Scientist: What surface does the binder cover on this target, an immunity 51 family protein from Acinetobacter?

Colleague: Mostly two helical stretches and nearby loops. One stretch offers acidic side chains, while the other runs from mixed charges into a hydrophobic patch. The structures and binding changes discussed here are all computed, not measured.

Scientist: The target sequence is: MSIDNFRQTIQPFFWVAHENSYSVCLTELNFKSEIIASRADEGFEGNGYDWAALASTYVDKQLPELVDTIKFDPEADMFCAYSKDAEALRKFIVLFRHALDKTEFMIEIFSYAELD

The starting binder, an antibody Fv numbered sequentially along each chain, is: VH: DVQLQESGPSLVKPSQTLSLTCSVTGDSISDGYWSWIRKFPGNRLEYMGYVSSSGSTFYNPSLKSRISITRDTSKNQYYLDLNSVTTEDTATYYCANGFLDYWGQGTLVTVSA VL: DIVLTQSPATLSVTPGNSVSLSCRASQSVYDLLHWYQQKSHESPRLLIKFAEERVSGIPSRFSGSGSGTDFTLSINSVETEDFGMYFCQQHAGQLYTFGGGTKLEIK

Backbone model:
Amino acid sequence: MSIDNFRQTIQPFFWVAHENSYSVCLTELNFKSEIIASRADEGFEGNGYDWAALASTYVDKQLPELVDTIKFDPEADMFCAYSKDAEALRKFIVLFRHALDKTEFMIEIFSYAELD
Amino acid sequence: DVQLQESGPSLVKPSQTLSLTCSVTGDSISDGYWSWIRKFPGNRLEYMGYVSSSGSTFYNPSLKSRISITRDTSKNQYYLDLNSVTTEDTATYYCANGFLDYWGQGTLVTVSA
Amino acid sequence: DIVLTQSPATLSVTPGNSVSLSCRASQSVYDLLHWYQQKSHESPRLLIKFAEERVSGIPSRFSGSGSGTDFTLSINSVETEDFGMYFCQQHAGQLYTFGGGTKLEIK
């Protein structure tokens, strides 16, 4: 079986192509759970909305050129980011996924996220 | 069919401000972000900066306080101002979209007394 | 700044032969590395995006490979229309940077 290197690199996030847009999603919400858990006493539970708070804060701080291009549509059990711009979404998820391996850096990013 | 076209003076004197316009057709600059790049004699390319759809900017630190990139969404245009130019600013200037897959034709700007 | 070092600076080739152009990054750019061709008096033309994805309309003789810090653009059976400058460019850093270029010329 041939494995797309890009799709392998962003696991456990998965890429979905639609007719006129693209999404990247996460359903394994316990992945890297220590980052969101750093603020558990403030009400962050590690659900899809909390993941969207982390991701949107990451975009605001690290990828400000993408703020108006990448949108988030989370659910309680799923994180989702989407765009009509495949190149922008790919840049986002490659960088975000690799940033998640830097736990202390991402905890600091998450410290700027607003509750609600 | 996105098209970008640079316009502005081809000759600027030292210490003056270099001002260029990029006119965009086939897409709206209200989405995404929009770039300026220059190519020096000797084929060295330098990313200068961008303006986003919300008006946020990023500038190459090497240009620091000399550069300003602004936009006018009603005209579907964005602009480059480079202050206090020297002969070292002589280059071909390009506008491009954020991913740099659509480029203007480029305009040579010479800085000379 | 992420520095992209291209080698060789000049590559002389007889049409019909194959060549490889190198781009090395000072730190990982993952697959966020792109290749451009620029002919005299023209704007840069995107050939390969994300290290290996050929842009629609680009001939199949162009291919890209690599990830992280070491990238290659290959041209199989060079044609006379391929002569010109080739640049790599990265989108991984906050400041986008270009390599110094490789001039592909006839010999």
């Amino acid at each position: 079986m041939s494995i797309d290197n890009f799709r392998q690199t962003i696991q456990p996030f998965f890429w979905v192509a639609h007719e006129n847009s693209y999404s990247v999603c996460l359903t394994e919400l316990n992945f890297k759970s220590e980052i969101i858990a750093s603020r558990a006493d403030e009400g962050f539970e590690g659900n899809g909305y909390d993941w969207a708070a982390l991701a949107s804060t990451y975009v605001d701080k690290q990828l400000p050129e993408l703020v108006d291009t990448i949108k988030f549509d989370p659910e309680a059990d799923m994180f989702c980011a989407y765009s009509k711009d495949a190149e922008a979404l790919r840049k986002f998820i490659v960088l975000f996924r690799h940033a998640l391996d830097k736990t202390e850096f991402m905890i600091e990013i998450f410290s700027y996220a607003e509750l609600d | 069919d996105v098209q970008l076209q640079e316009s502005g003076p081809s000759l600027v004197k030292p210490s003056q401000t270099l001002s260029l316009t990029c006119s965009v057709t086939g897409d709206s600059i209200s989405d995404g972000y929009w770039s300026w790049i220059r190519k020096f004699p000797g084929n060295r390319l330098e990313y200068m900066g961008y303006v986003s759809s919300s008006g946020s900017t990023f500038y190459n630190p090497s240009l620091k306080s000399r550069i300003s990139i602004t936009r006018d969404t009603s005209k579907n245009q964005y602009y480059l101002d480079l202050n206090s130019v020297t002969t070292e600013d002589t280059a071909t200037y390009y506008c491009a979209n954020g991913f740099l897959d659509y480029w203007g034709q480029g305009t040579l700007v010479t800085v000379s007394a | 700044d992420i520095v992209l070092t291209q080698s060789p600076a000049t590559l002389s080739v007889t049409p019909g032969n194959s060549v490889s152009l190198s781009c090395r990054a000072s730190q990982s750019v993952y697959d966020l590395l792109h290749w451009y061709q620029q002919k005299s008096h023209e704007s840069p033309r995107l050939l390969i995006k994300f290290a290996e994805e050929r842009v629609s309309g680009i001939p199949s003789r162009f291919s890209g490979s690599g990830s992280g810090t070491d990238f290659t653009l290959s041209i199989n059976s060079v044609e006379t229309e391929d002569f010109g400058m080739y640049f790599c460019q990265q989108h991984a850093g906050q400041l986008y940077t270009f390599g110094g270029g490789t001039k592909l010329e006839i010999k």

Is predicted binding lower or higher after light K49R?

Colleague: Lower. Light Lys49, a framework residue, forms a salt bridge with target Glu87. Arginine keeps that bridge, and heavy Phe99 gains contact with target Ala88, so the contacts don't explain the decline. Lysine stays.

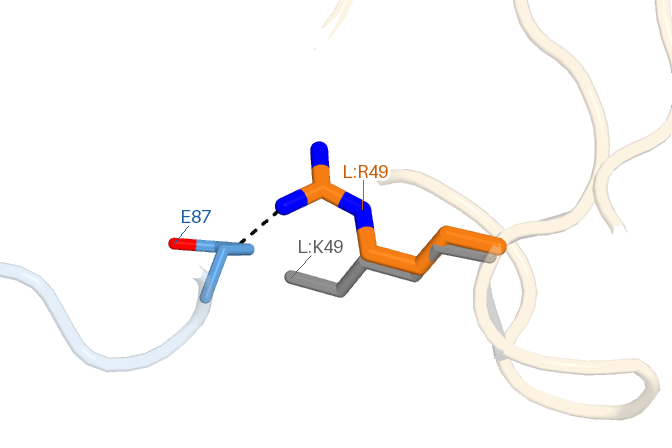
Light K49R beside target Glu87, with the old side chain in gray, the new one in orange and the target in blue. The close-ups each come from a single predicted structure, whose polar contacts are dashed; the text goes by what most predictions agree on, which may be fewer bonds.

Scientist: What happens to binding in the variant with light K49N and light Y96F?

Colleague: It likely falls sharply, and no reliable pose emerges. Asparagine lacks the charge for the Glu87 bridge. Phenylalanine lacks the hydroxyl with which light Tyr96, in CDR-L3, hydrogen-bonds to target Glu65 and Lys91. Either loss could matter, and this pairing can't separate them.

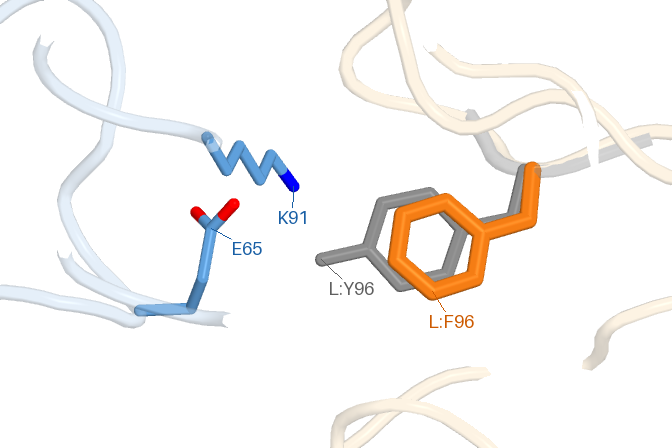
Light Y96F, laid onto the earlier design's pose, with target Glu65 and Lys91.

Scientist: True or false: heavy F99L with light Y96W makes a weaker binder.

Colleague: True, it is predicted to be much weaker, with its placement uncertain. In the baseline, heavy Phe99 in CDR-H3 rests against target Glu87. Leucine removes that flat ring, while the bulkier tryptophan probably can't reproduce light Tyr96's hydrogen bonds. Neither substitution can be blamed alone.

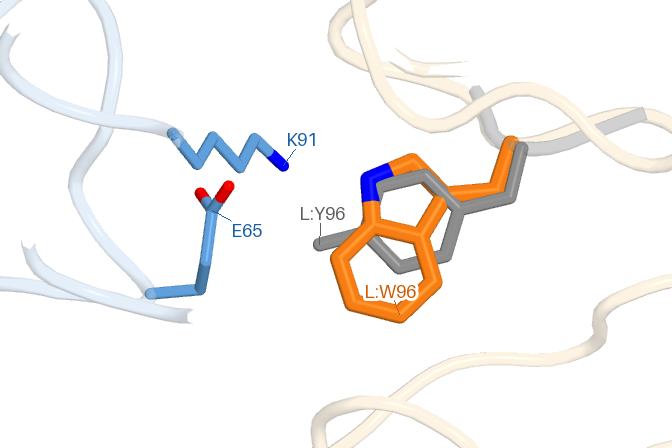
Light Y96W with target Glu65 and Lys91.

Scientist: Gain, loss or no change from heavy Y33F?

Colleague: A large predicted loss, without a dependable pose. Heavy Tyr33, in CDR-H1, lies against target Glu65. Only the hydroxyl is removed, so I infer that it matters, perhaps by suiting the charged surroundings, although the baseline shows no hydrogen bond from it to the target.

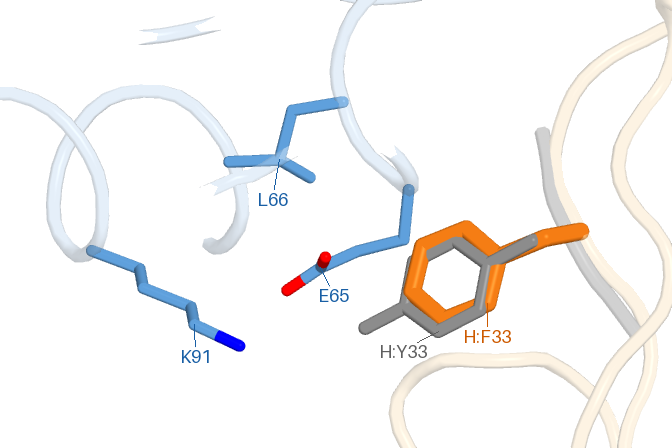
Heavy Y33F, laid onto the earlier design's pose, with target Glu65, Leu66 and Lys91.

Scientist: What's your verdict on heavy S52D with heavy S53P: a help, a hindrance or neither?

Colleague: A major hindrance in the model, which can't settle on a pose. Both sit in CDR-H2, where Ser52 has no consistent target contact and Ser53 hydrogen-bonds to target Asp68. Aspartate may be repelled by this acidic stretch, while proline removes the hydroxyl and constrains the loop. Their effects aren't separable.

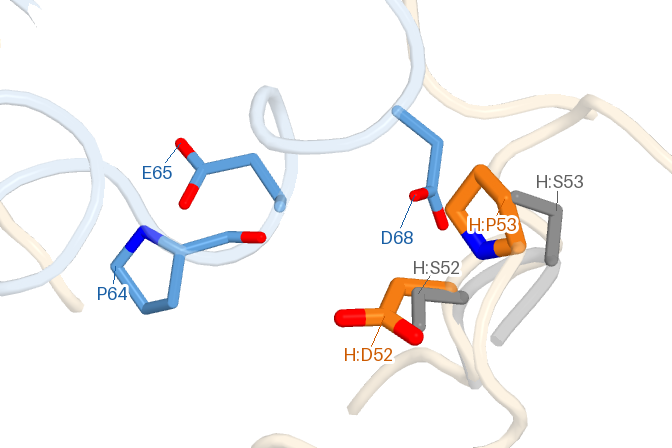
Heavy S53P and S52D, laid onto the earlier design's pose, with target Pro64, Glu65 and Asp68.

Scientist: How should the heavy Y33V variant rank against the baseline?

Colleague: Far below it in predicted binding, again with no trustworthy pose. Valine has neither the hydroxyl nor the ring that lies against target Glu65. Since phenylalanine also fares badly, hydrophobicity alone seems insufficient here.

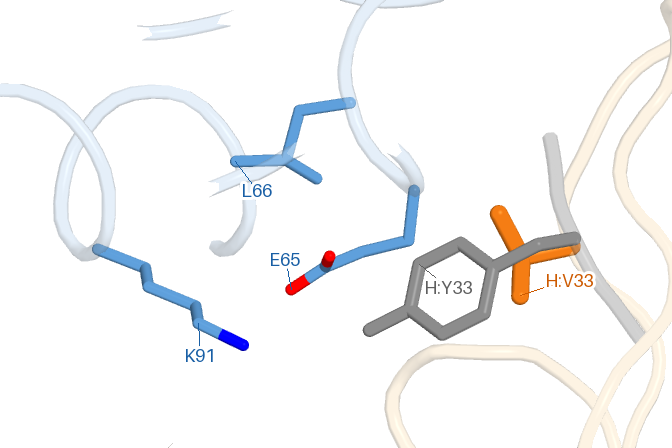
Heavy Y33V, laid onto the earlier design's pose, with target Glu65, Leu66 and Lys91.

Scientist: Is binding lower or higher after light L32P with light F50Y?

Colleague: Much lower, by prediction, and the pose is unresolved. Light Leu32, in CDR-L1, nestles against target Lys91, Val94 and Leu95, while light Phe50, in CDR-L2, covers Glu87 and Arg90. Proline could distort its loop and give up hydrophobic contact, or the added hydroxyl could crowd the interface. The baseline is still the starting design.

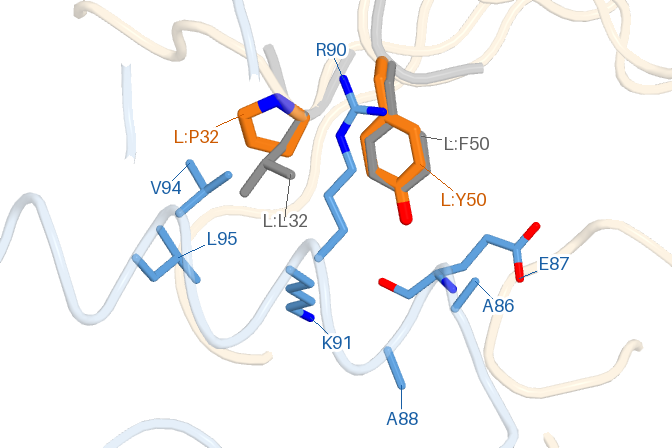
Light F50Y and L32P, laid onto the earlier design's pose, with target Ala86, Glu87, Ala88, Arg90, Lys91, Val94 and Leu95.

Scientist: What happens in the variant with heavy S52T and heavy F99H?

Colleague: Binding likely goes up, and this becomes the baseline. Heavy Thr52 brushes target Pro64, Glu65 and Asp68, where serine had no regular contact. Heavy His99 keeps the Glu87 contact, extends to Asp85 and Ala88, and hydrogen-bonds to Asp85. Light Lys49 now packs against Glu87 too, although heavy Asp101 comes close to that like charge.

A ring that can donate a hydrogen bond plausibly suits this acidic spot, but the credit belongs to the pair.

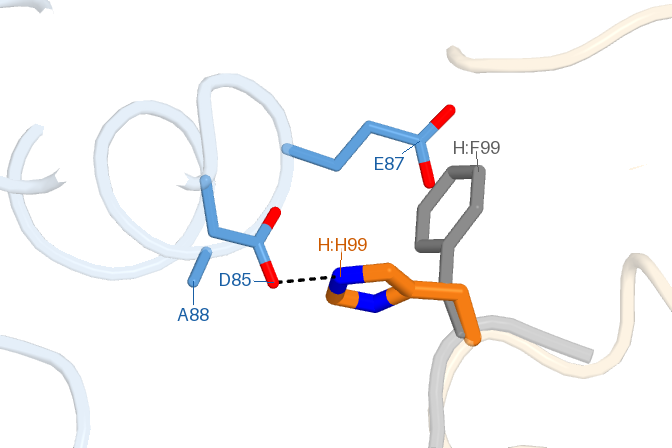
Heavy F99H with target Asp85, Glu87 and Ala88.

Scientist: True or false: light F50G with light Y96Q weakens binding.

Colleague: True, the model has it weaker. Glycine loses the ring's packing against target Glu87 and only grazes Arg90. Glutamine, though polar, makes neither of tyrosine's hydrogen bonds to Glu65 and Lys91. Light Glu53 also replaces heavy Asp101 as the like charge near Glu87. Lost packing and lost hydrogen bonds may both contribute.

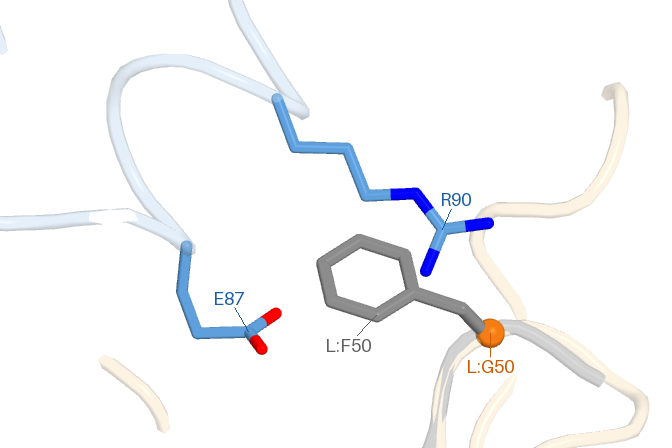
Light F50G with target Glu87 and Arg90.

Scientist: Gain, loss or no change from heavy Y50W with light L32V?

Colleague: Essentially no predicted change, so neither is kept. Heavy Tyr50, in CDR-H2, packs against target Glu65 and hydrogen-bonds to its side chain and backbone. Tryptophan gives up those bonds but spreads onto Pro64. The shorter light Val32 only skims Lys91, Val94 and Leu95. Broader packing may offset the losses, or both substitutions may simply be mild.

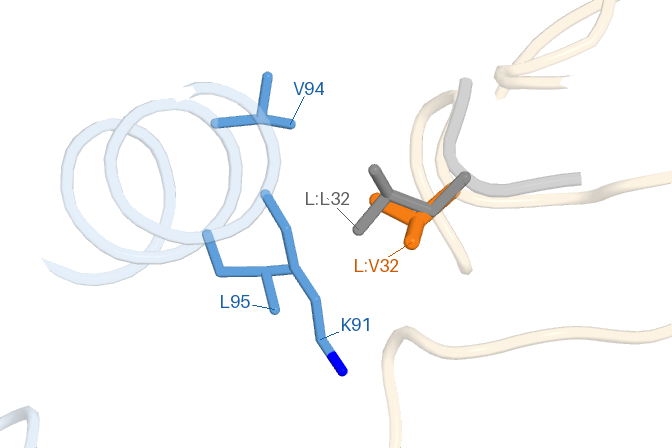
Light L32V with target Lys91, Val94 and Leu95.

Scientist: Is heavy H99Y a help, a hindrance or neither?

Colleague: A serious hindrance to predicted binding. Tyrosine still lies against target Asp85 and Ala88, but loses the Asp85 hydrogen bond and the Glu87 contact. This single substitution supports histidine's value here. The compact ring probably places its donor where the longer tyrosine can't.

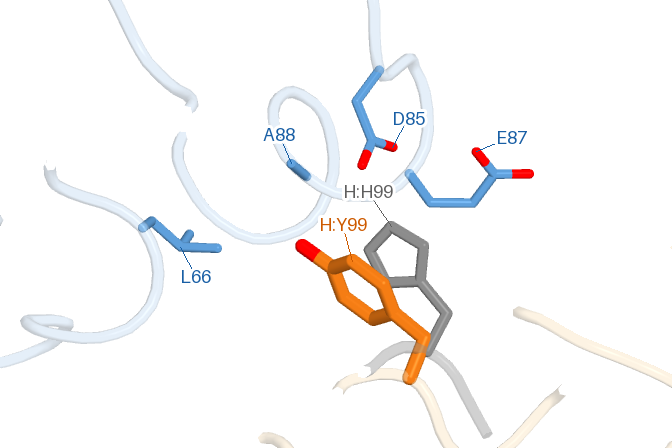
Heavy H99Y with target Leu66, Asp85, Glu87 and Ala88.

Scientist: How should the variant with light L32V and light A92G rank?

Colleague: Far below the baseline, in the model. Light Val32 just reaches target Lys91 and Val94 and loses Leu95. At light position 92, in CDR-L3, glycine grazes Leu95 much as alanine does. Light Lys49 also stops packing against Glu87.

Trimming two side chains at one hydrophobic patch may be too much, or glycine may loosen the loop. Valine is tolerated in the earlier pairing, which casts suspicion on glycine or the combination, without proof.

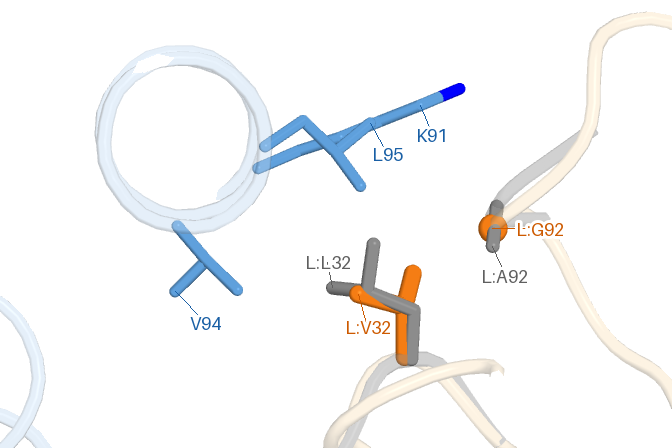
Light L32V and A92G with target Lys91, Val94 and Leu95.

Scientist: Is binding lower or higher after heavy S53A?

Colleague: Neither; it is expected to be essentially the same. Alanine drops serine's hydrogen bond to target Asp68 and keeps only a light touch. That bond seems to add little, perhaps because water can replace it. The baseline keeps serine.

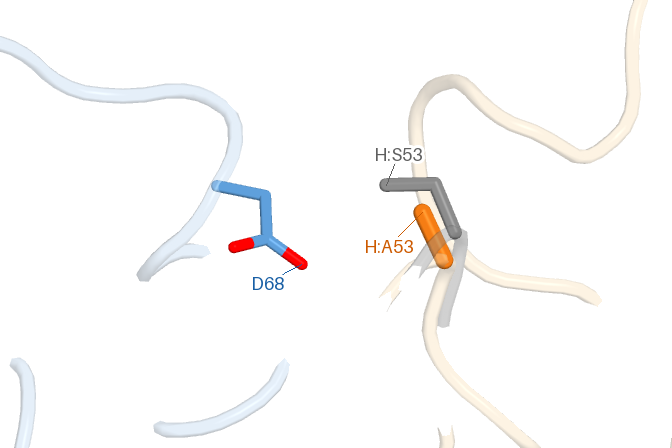
Heavy S53A with target Asp68.

Scientist: What happens to binding in the light F50M variant?

Colleague: It likely stays put. Methionine keeps the packing against target Arg90, but both it and light Lys49 lose their packing against Glu87. So the ring appears optional, and covering Arg90's long side chain may be enough. Phenylalanine remains in the baseline.

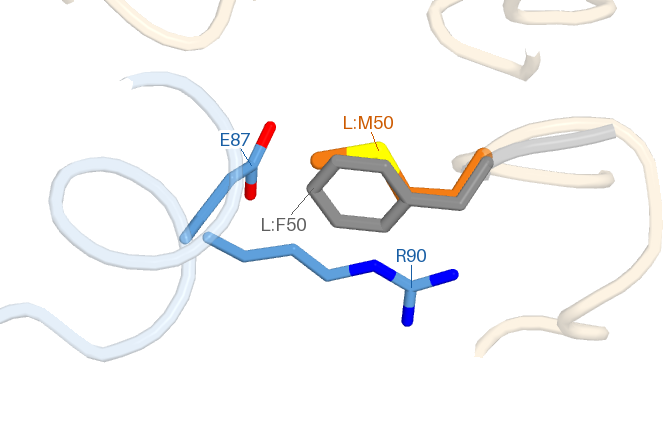
Light F50M with target Glu87 and Arg90.

Scientist: True or false: light H91D makes a weaker binder.

Colleague: False, it is predicted to be stronger, and it becomes the baseline. Light His91, in CDR-L3, packs against target Lys91 and hydrogen-bonds to it through the binder's backbone. Aspartate preserves both contacts and adds a salt bridge. With nothing else substituted, pairing the lysine's positive charge is the likely reason.

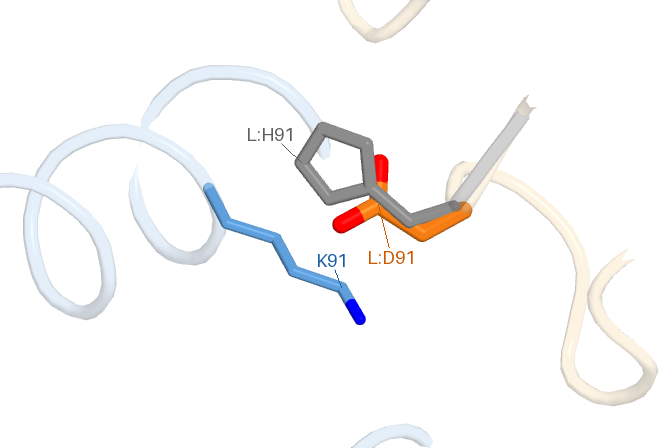
Light H91D with target Lys91.

Scientist: Gain, loss or no change from light D31W?

Colleague: A predicted loss. Light Asp31, in CDR-L1, forms a salt bridge with target Arg90. Tryptophan trades that for packing against Met1, Thr9 and Val94. New hydrogen bonds join the backbones of light Phe50 and target Met1, and link light Gln94 to the backbone of target Lys61, but light Leu32 loses Val94. The additions apparently don't repay the lost bridge and disturbed packing.

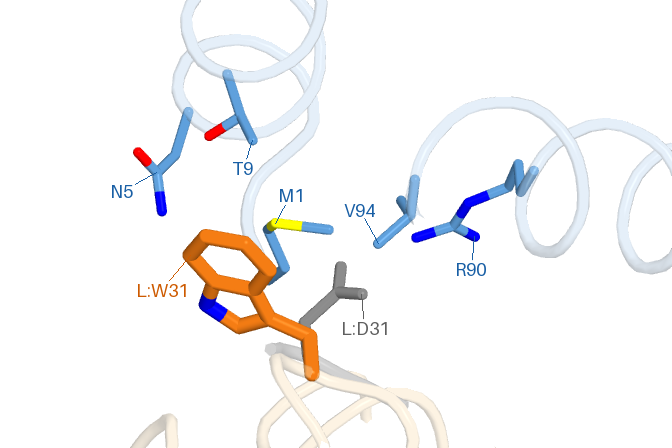
Light D31W with target Met1, Asn5, Thr9, Arg90 and Val94.

Scientist: Which design is best overall?

Colleague: The one carrying heavy S52T, heavy F99H and light H91D. Its predicted binding is far better than the starting design's, and its modelled interface is confident. Its sequence is: VH: DVQLQESGPSLVKPSQTLSLTCSVTGDSISDGYWSWIRKFPGNRLEYMGYVTSSGSTFYNPSLKSRISITRDTSKNQYYLDLNSVTTEDTATYYCANGHLDYWGQGTLVTVSA VL: DIVLTQSPATLSVTPGNSVSLSCRASQSVYDLLHWYQQKSHESPRLLIKFAEERVSGIPSRFSGSGSGTDFTLSINSVETEDFGMYFCQQDAGQLYTFGGGTKLEIK

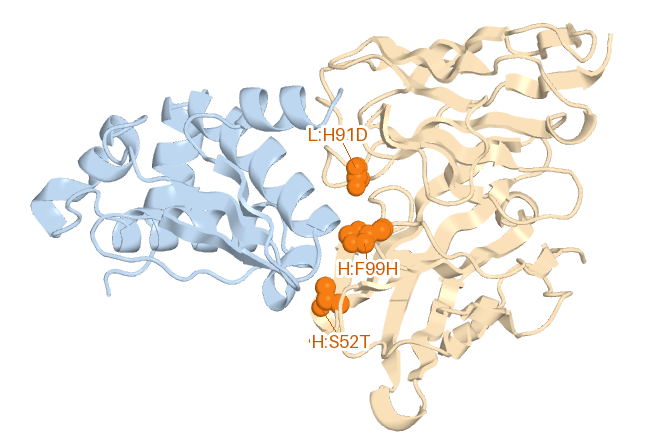
The whole final complex, with the target pale blue, the binder pale orange and side chains that differ from the start as orange spheres.

Scientist: So what does this target want from a binder?

Colleague: The predictions favor matched charges along the helix bearing target Glu87, Arg90 and Lys91. That means lysine at light 49 for Glu87, acidic residues at light 31 and 53 for Arg90, and aspartate at light 91 for Lys91. Near target Asp85 they favor a compact, hydrogen-bonding histidine at heavy 99, accompanied in this design by threonine at heavy 52.

Around target Glu65 they favor tyrosine at heavy 33 and probably light 96, though the latter is only ever changed in pairs. Light Tyr30 and Leu32 cover the hydrophobic patch at target Val94 and Leu95. There is more latitude at light 50, which accepts methionine, at heavy 53, which accepts alanine, and possibly at heavy 50.

They argue against nonpolar replacements for heavy Tyr33, tyrosine at heavy 99, arginine at light 49 and trading the light Asp31 salt bridge for bulk. Every variant placing proline or glycine in these loops also fares worse, though each carries a second substitution.